The site on this DUF6318 domain-containing protein from Blastococcus posed a problem of mixed chemistry. Its strands placed small and hydrophobic side chains beside acidic and basic ones, so a binder had to cover nonpolar surface while accommodating nearby charges. Every statement about binding here comes from computed structures and outcomes, not from measurement.

Target sequence: MVGLLIGTAVLSGCSEKQQANESLPTSSAAEKTQSRPELGPEDFRVPDEARVQDPAGAQAFVRYYFELINHTSATLEPDALRQLSEDCDDCARIADNAERSAQAGHRYDGGQITITEMAPALVRDGTADMAIRLNQSTLVVRDASGNPVAEGSSEEYVGLPGSVSLAWKPALDSWVMTYMTFG

Starting 70-residue minibinder: KKPTDSDIEFLRIAAQIFLRYARDLHADGELDDDGLRKAEGLAEYLLDRAKTSEDFTVDRETEIFEEENP

Structure prediction before any mutation:
């Protein structure tokens, strides 16, 4: 197994090939007799490319989920963050913080997340895992008068490494986020 | 260009995910003992090389500008 011995090659470019070479049935979800549920906010639906049970679909879902966090930072309506996660403590905390800020009449200023690096998604048995890195701009929580509120505000993060895990949910015809950790 | 602490931690996380994946494939019969040994050896080699490069490990860019809250 020369290619595996040179896992640098595996690491550096194998994601697509590996999917083709080793994956066992990512199977089939081709059973689409029922309509695909609509997921995500009305103005920011989960894109079709994220609704595929393979490594590229997993990566697309992760990109979408962090953009959904950015979208939620503007609306403070976190229902979709909950809809698209399961047993994910950090997902719940982000959603709960947004909901609490909405109830207080606060708003978020800044805090936009950009994924700067994403390793190949490793998919098996309806799960996906990948390492990622992100930036987050300074977040200032402001009250109804526009004054900064220290609670919930955050300094900038640059190049913050971490990982995410997903599970495929056939009933949703989509991935959901099940784990994230950063730092 | 020298790797930062963030670069090294990203590689460590990716290597750990890869190792878990390889071990799960092995447990399922999709990867034989030799394949697992090679996957483990390579990941360990890459992590050791990154950690033992003095140029790589000393340049600590604060991955932490961060608290985990907003």
């Amino acid at each position: 197994m020369v290619g595996l011995l040179i896992g640098t090659a595996v690491l550096s470019g194998c994601s697509e090939k590996q999917q083709a070479n080793e994956s066992l049935p990512t199977s089939s979800a081709a059973e689409k007799t029922q309509s695909r549920p609509e997921l995500g906010p009305e103005d920011f639906r989960v894109p079709d490319e994220a609704r595929v049970q393979d490594p590229a679909g997993a990566q697309a879902f992760v990109r979408y989920y962090f953009e959904l966090i950015n979208h939620t930072s503007a609306t403070l309506e976190p229902d979709a963050l909950r809809q698209l996660s399961e047993d994910c403590d950090d997902c719940a905390r982000i959603a709960d913080n947004a909901e609490r800020s909405a109830q207080a009449g606060h708003r978020y200023d800044g805090g936009q997340i950009t994924i700067t690096e994403m390793a190949p998604a490793l998919v098996r048995d309806g799960t996906a895992d990948m390492a990622i890195r992100l930036n987050q701009s300074t977040l200032v929580v402001r009250d109804a008068s526009g004054n900064p509120v220290a609670e919930g505000s955050s300094e900038e993060y640059v190049g913050l490494p971490g990982s995410v895990s997903l599970a495929w949910k056939p009933a949703l015809d989509s991935w959901v986020m099940t784990y994230m950790t950063f730092g | 260009k020298k790797p930062t602490d963030s670069d090294i931690e990203f590689l460590r996380i990716a290597a750990q995910i890869f190792l878990r994946y390889a071990r799960d494939l092995h447990a399922d019969g999709e990867l034989d003992d030799d394949g697992l040994r090679k996957a483990e050896g390579l990941a360990e080699y890459l992590l050791d090389r990154a950690k033992t490069s003095e140029d790589f490990t000393v340049d600590r860019e604060t991955e932490i500008f961060e608290e985990e809250n907003p």

The binder's first helix lay along the target's strands, with Phe10, Ile13 and Ile17 around target Ala131, and acidic residues paired with target Arg133 and Arg124. In each round, a script mutated the best binder so far, called the template, and the variant was compared with it.

## Round 1

Asp7→Tyr + Tyr21→His was predicted to impair binding severely. In the first helix, Asp7 had formed a salt bridge with target Arg133, whereas tyrosine only packed against that residue and target Glu117. His21 kept the contacts with target Leu122 and Arg124 in a shifted pose. The lost charge pair was a plausible cause, although the mutations were not separated.

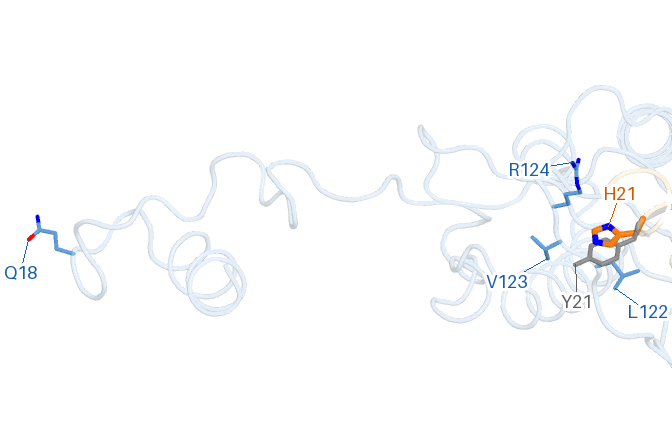
Tyr21→His near target Leu122, Val123 and Arg124, with the old side chain gray, the new one orange and target residues blue. In every panel, a dashed line is a polar contact in that particular model; only those that persist from model to model count as bonds in the text.

## Round 2

With Ala14→Ile + Asp28→Trp, the modelled interface deteriorated sharply. Ala14, in the first helix, had only grazed target Ala131; the bulkier isoleucine met target Ala119, and the binder moved. Further along, tryptophan packed against target Asp125, removing a like-charge pairing but also the salt bridge to target Arg124. Either crowding or the lost bridge could have been responsible.

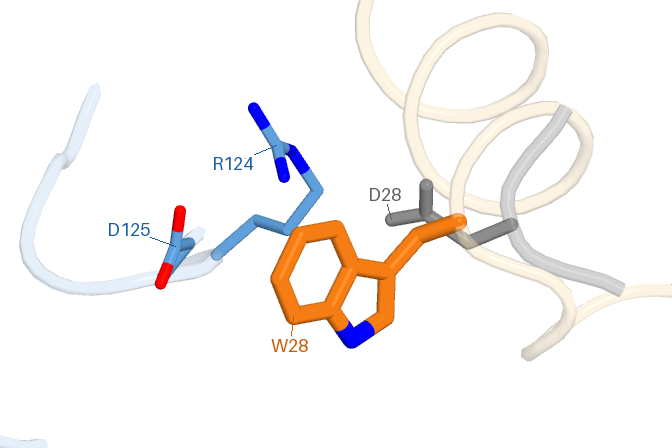
Asp28→Trp beside target Arg124 and Asp125.

## Round 3

Ile13→Trp + Glu66→Met ranked far lower, and the variant could not be placed reliably on the target. Ile13 had fitted against target Ala131, Pro161 and Gly162, while Glu66, in the third helix, had no stable partner. An indole ring too large for that space was the likelier explanation, though it was not tested alone.

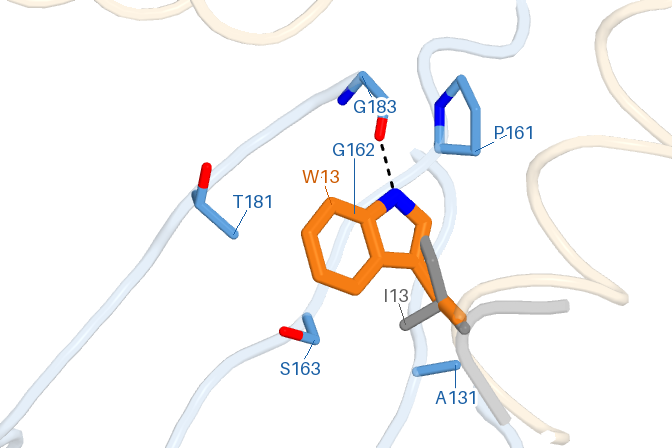
Ile13→Trp with target Ala131, Pro161, Gly162 and Ser163.

## Round 4

Leu31→Val left predicted binding essentially unchanged. Neither side chain at this loop position made lasting contact with the target, and the starting design remained the template despite a shift in the variant's pose.

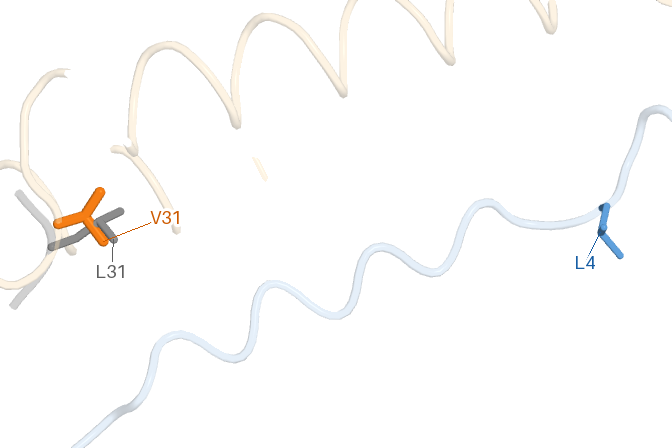
Leu31→Val with target Leu4.

## Round 5

Glu66→Asn ranked level with the template and was not retained. The pose moved, but the neutral amide, like the acid, found no consistent target partner. Removing this charge from the third helix apparently offered little by itself.

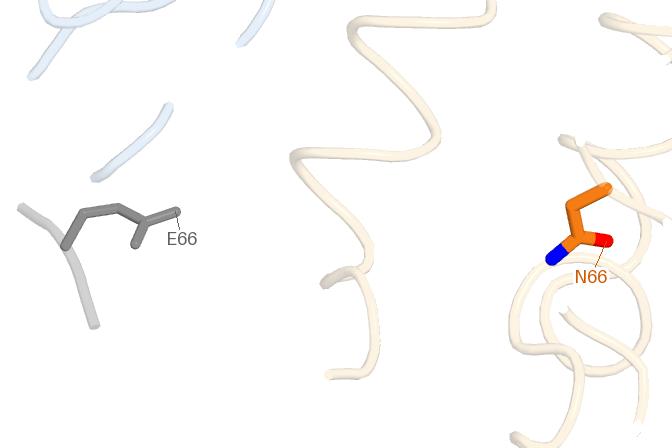
Glu66→Asn, with the old binder laid onto the new pose and no target residue close enough to draw.

## Round 6

Ser6→Arg + Phe10→Tyr ranked much lower and left the binding pose uncertain. Ser6 had hydrogen-bonded to target Arg133 and the backbone of target Gly159. Phe10 had nestled among target Glu117, Ala119, Ala131, Ile132 and Arg133. An added hydroxyl may have been hard to bury there, but the accompanying arginine prevented firm attribution.

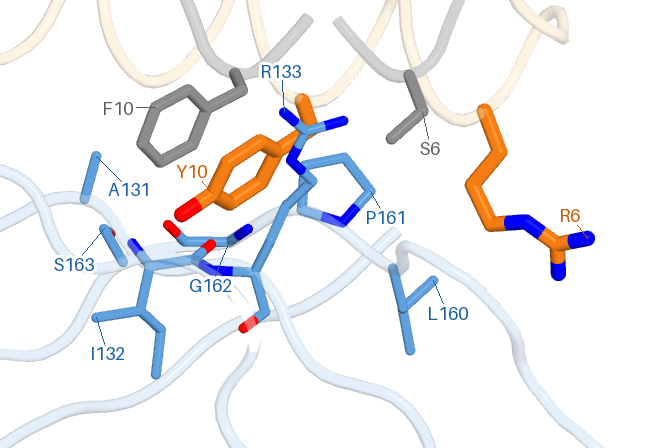
Phe10→Tyr and Ser6→Arg laid onto the earlier pose, near target Ala131, Arg133 and Pro161.

## Round 7

Phe10→His alone was predicted to weaken binding greatly. The broad packing of phenylalanine across the target's strands gave way to no dependable pose. Histidine is smaller and tyrosine larger, but both are more polar, suggesting that this position needed a nonpolar ring.

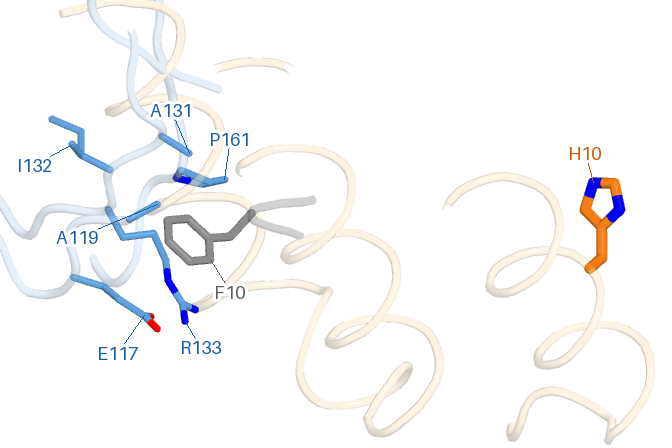
Phe10→His laid onto the earlier pose, among target Glu117, Ala119, Ala131, Ile132 and Arg133.

## Round 8

Glu66→Leu was predicted to improve binding, and the variant became the template. The pose shifted, yet leucine had no persistent target contact, so the contacts did not explain the gain. Because asparagine had made no difference, leucine's hydrophobicity or helix preference may have mattered more than the loss of charge. Methionine, seen only alongside Ile13→Trp, could not be judged.

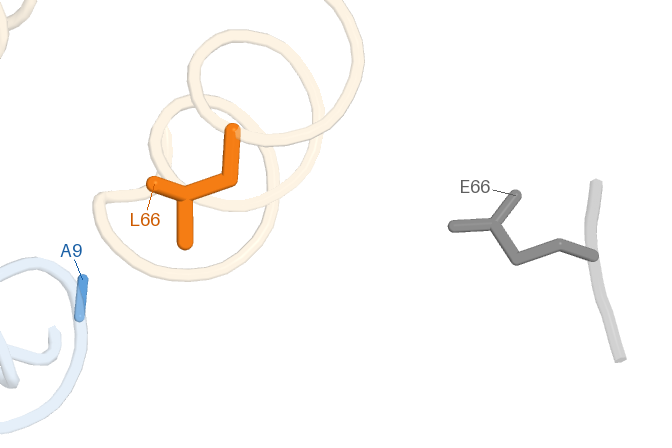
Glu66→Leu near target Ala9, with the old binder laid onto the new pose.

## Round 9

The modelled interface deteriorated with Tyr21→Ile. Tyrosine had reached from the first helix to both target Leu122 and Arg124, whereas isoleucine touched only the leucine in an altered pose. A flat ring probably suited the arginine better than a short, branched chain. Histidine had also preserved both contacts in round 1, although its own effect was obscured.

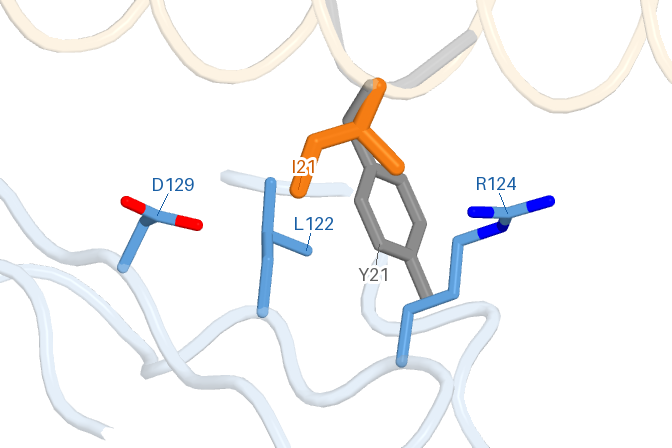
Tyr21→Ile near target Leu122, Arg124 and Asp129, with the old binder laid onto the new pose.

## Round 10

Asp7→Glu + Asp55→Glu ranked below the template. In the shifted pose, Glu7 lacked the salt bridge to target Arg133 and approached the like-charged target Glu117. Loop position 55 stayed clear of the target. The poorer charge pairing may have contributed, but neither mutation was isolated.

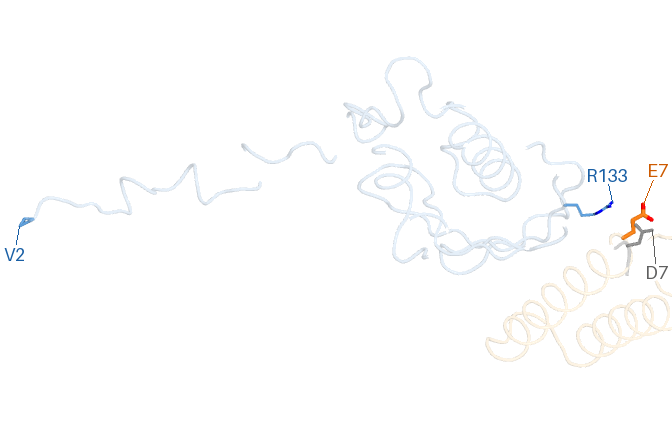
Asp7→Glu with target Val2 and Arg133.

## Round 11

Ala15→Leu + Thr62→Ile ranked higher, and both mutations joined Leu66 in the template. Neither original residue had engaged the target consistently. Now Leu15 in the first helix and Ile62 in the third both packed against target Leu4, in its hydrophobic N-terminal segment. As the pose adjusted, binder Ile17 also gained target Leu122. Burial of more nonpolar surface probably explained the gain, which belonged to the pair.

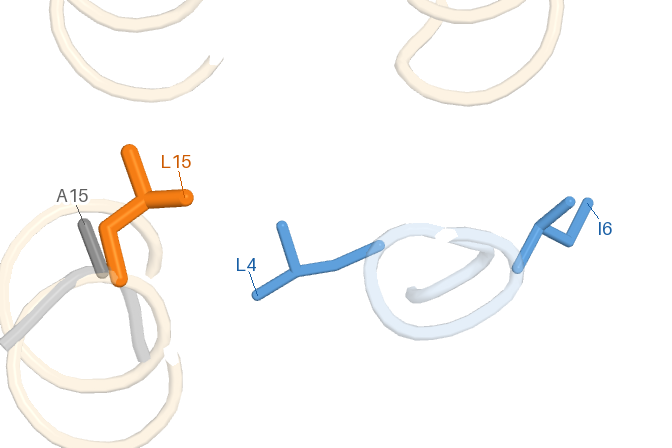
Ala15→Leu beside target Leu4 and Ile6.

## Round 12

Ile17→Val + Asp59→Met was predicted to impair binding. The shorter valine kept target Leu122, Asp129 and Met130 but lost Ala131, as did binder Ile13. In the third helix, methionine gave up the marginal contacts of Asp59 with target Gly3 and Leu4. The new pose added packing elsewhere but brought binder Glu30 near the like-charged target Asp125. Looser central packing was one possible cause.

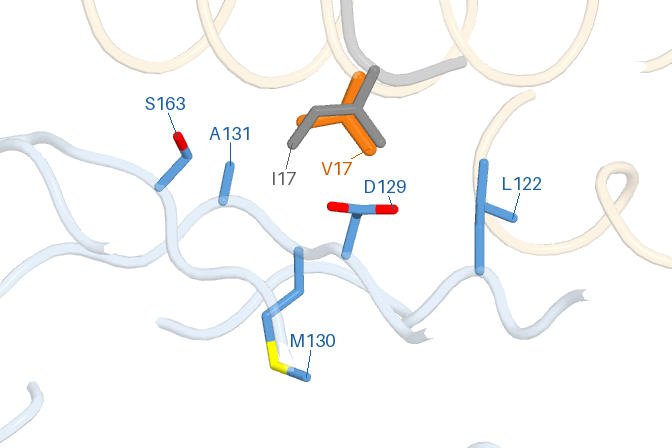
Ile17→Val with target Leu122, Asp129, Met130 and Ala131.

## Round 13

With Glu9→Lys + Asp59→Asn, the design ranked lower. Lys9 retained the first helix's contact with target Pro161 and hydrogen-bonded to the backbone of target Gly183. Asn59 left the target's N-terminal segment, bonding to its Met118 backbone and packing on Pro120. Binder Phe18 replaced Ile17 against target Leu122, and binder Ile62 reached Pro120. The added hydrogen bonds apparently did not compensate for this rearrangement.

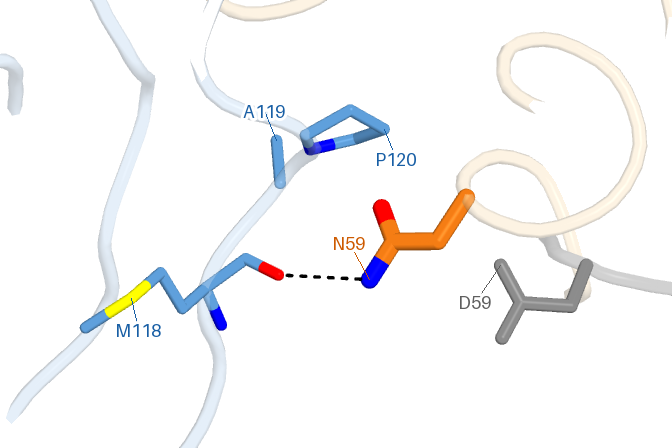
Asp59→Asn near target Met118, Ala119 and Pro120, with the old binder laid onto the new pose.

## Round 14

Asp5→Pro + Asp7→Glu had no clear effect on predicted binding and was not adopted. Position 5, early in the first helix, remained out of contact. Glu7 again approached target Glu117 as the pose shifted, but this time it held the salt bridge to target Arg133. Together with round 10, this suggested that keeping the bridge mattered more than which acid formed it.

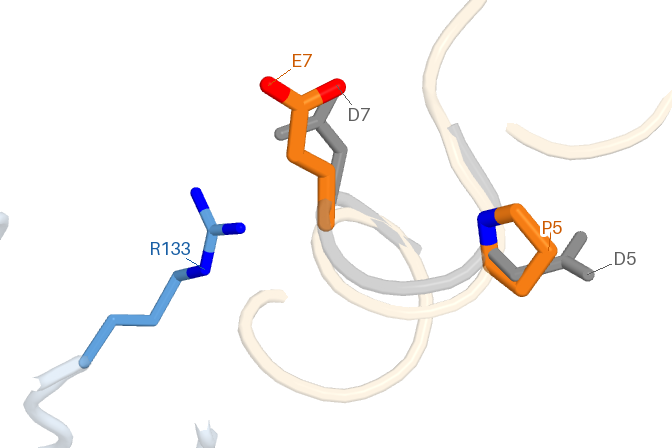
Asp7→Glu and Asp5→Pro with target Arg133.

## Round 15

Lys1→Gly ranked about the same, leaving the template in place. The binder's first residue had no regular target contact in either form. A pose shift brought binder Leu15 and Phe18 against target Ile6, and Phe18 against target Val10, without a predicted benefit.

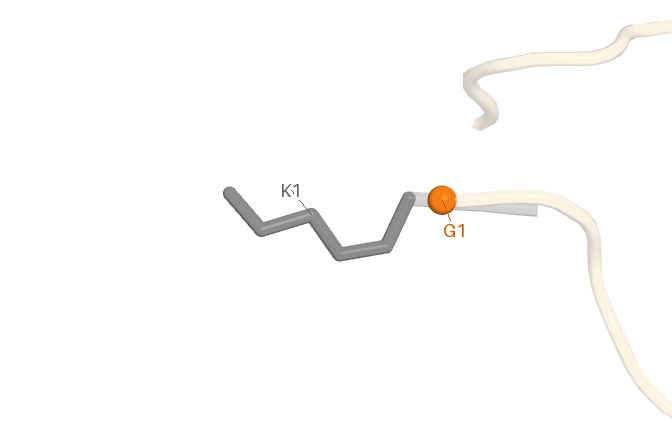
Lys1→Gly, with no target residue close enough to draw.

## Round 16

The modelled interface neither improved nor deteriorated appreciably with Ser6→Arg, which was not kept. Serine's hydrogen bonds to target Arg133 and Gly159 were exchanged for one to the target's Val158 backbone and packing on its Leu160 and Pro161. The shifted binder also gained nonpolar contacts elsewhere. This tolerance, although seen on a later template, pointed to Phe10→Tyr as the main liability in round 6.

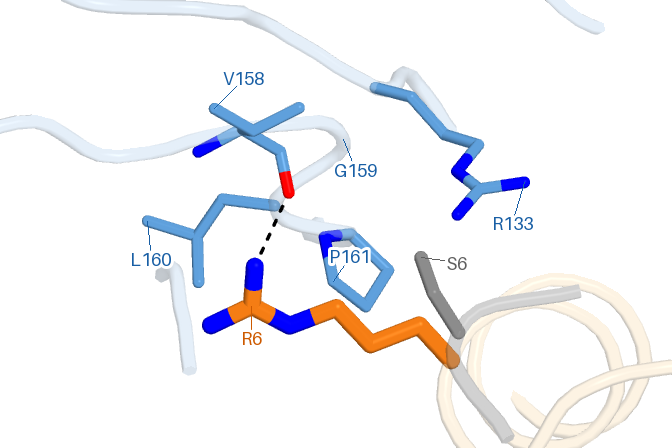
Ser6→Arg with target Arg133, Val158, Gly159, Leu160 and Pro161.

## Round 17

Lys51→Ile + Asp59→Asn was predicted to weaken binding. Position 51, in the second helix, had no steady partner before or after. As in round 13, Asn59 moved to target Met118 and Pro120, and binder Ile17 lost target Leu122. The recurrence implicated Asn59 in a less favorable pose, although it was never tested alone.

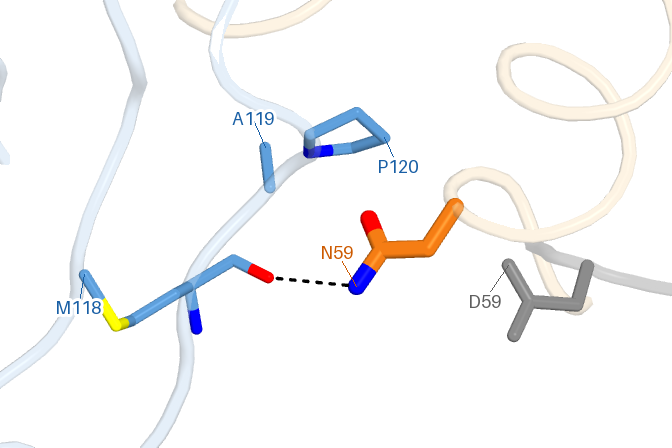
Asp59→Asn beside target Met118, Ala119 and Pro120, with the old binder laid onto the new pose.

## What the predictions favored

The best design was the template from round 11, carrying Ala15→Leu + Thr62→Ile + Glu66→Leu. It ranked far above the starting binder, and its interface was predicted with confidence.

Final sequence: KKPTDSDIEFLRIALQIFLRYARDLHADGELDDDGLRKAEGLAEYLLDRAKTSEDFTVDREIEIFLEENP

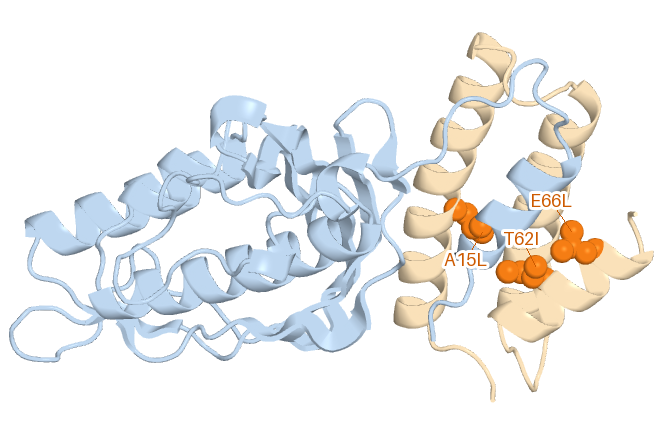
The final complex, with the target pale blue, the binder pale orange and side chains that differ from the start as orange spheres.

The predictions favored a nonpolar core on the target's strands: phenylalanine at binder position 10, isoleucines at 13 and 17 around target Ala131, and tyrosine at 21 against target Leu122 and Arg124. Charge pairs bordered this core, with an acid at binder position 7 meeting target Arg133, binder Asp28 and Glu30 meeting target Arg124, and binder Arg20 meeting target Asp129. Position 6 accepted either serine or arginine.

Both gains came from placing hydrophobic side chains where they ultimately faced the target's N-terminal segment. In the final model, binder Leu15, Val58 and Ile62 covered target Leu4, binder Leu66 reached target Val10, and binder Phe18 and Leu31 met target Leu11.

The changes most clearly disfavored were a polar ring at binder position 10 and isoleucine in place of the ring at 21. On weaker evidence from paired mutations, the predictions also argued against adding bulk at 13 or 14, shortening 17, replacing Asp59, or giving up the salt bridges to the target's two arginines.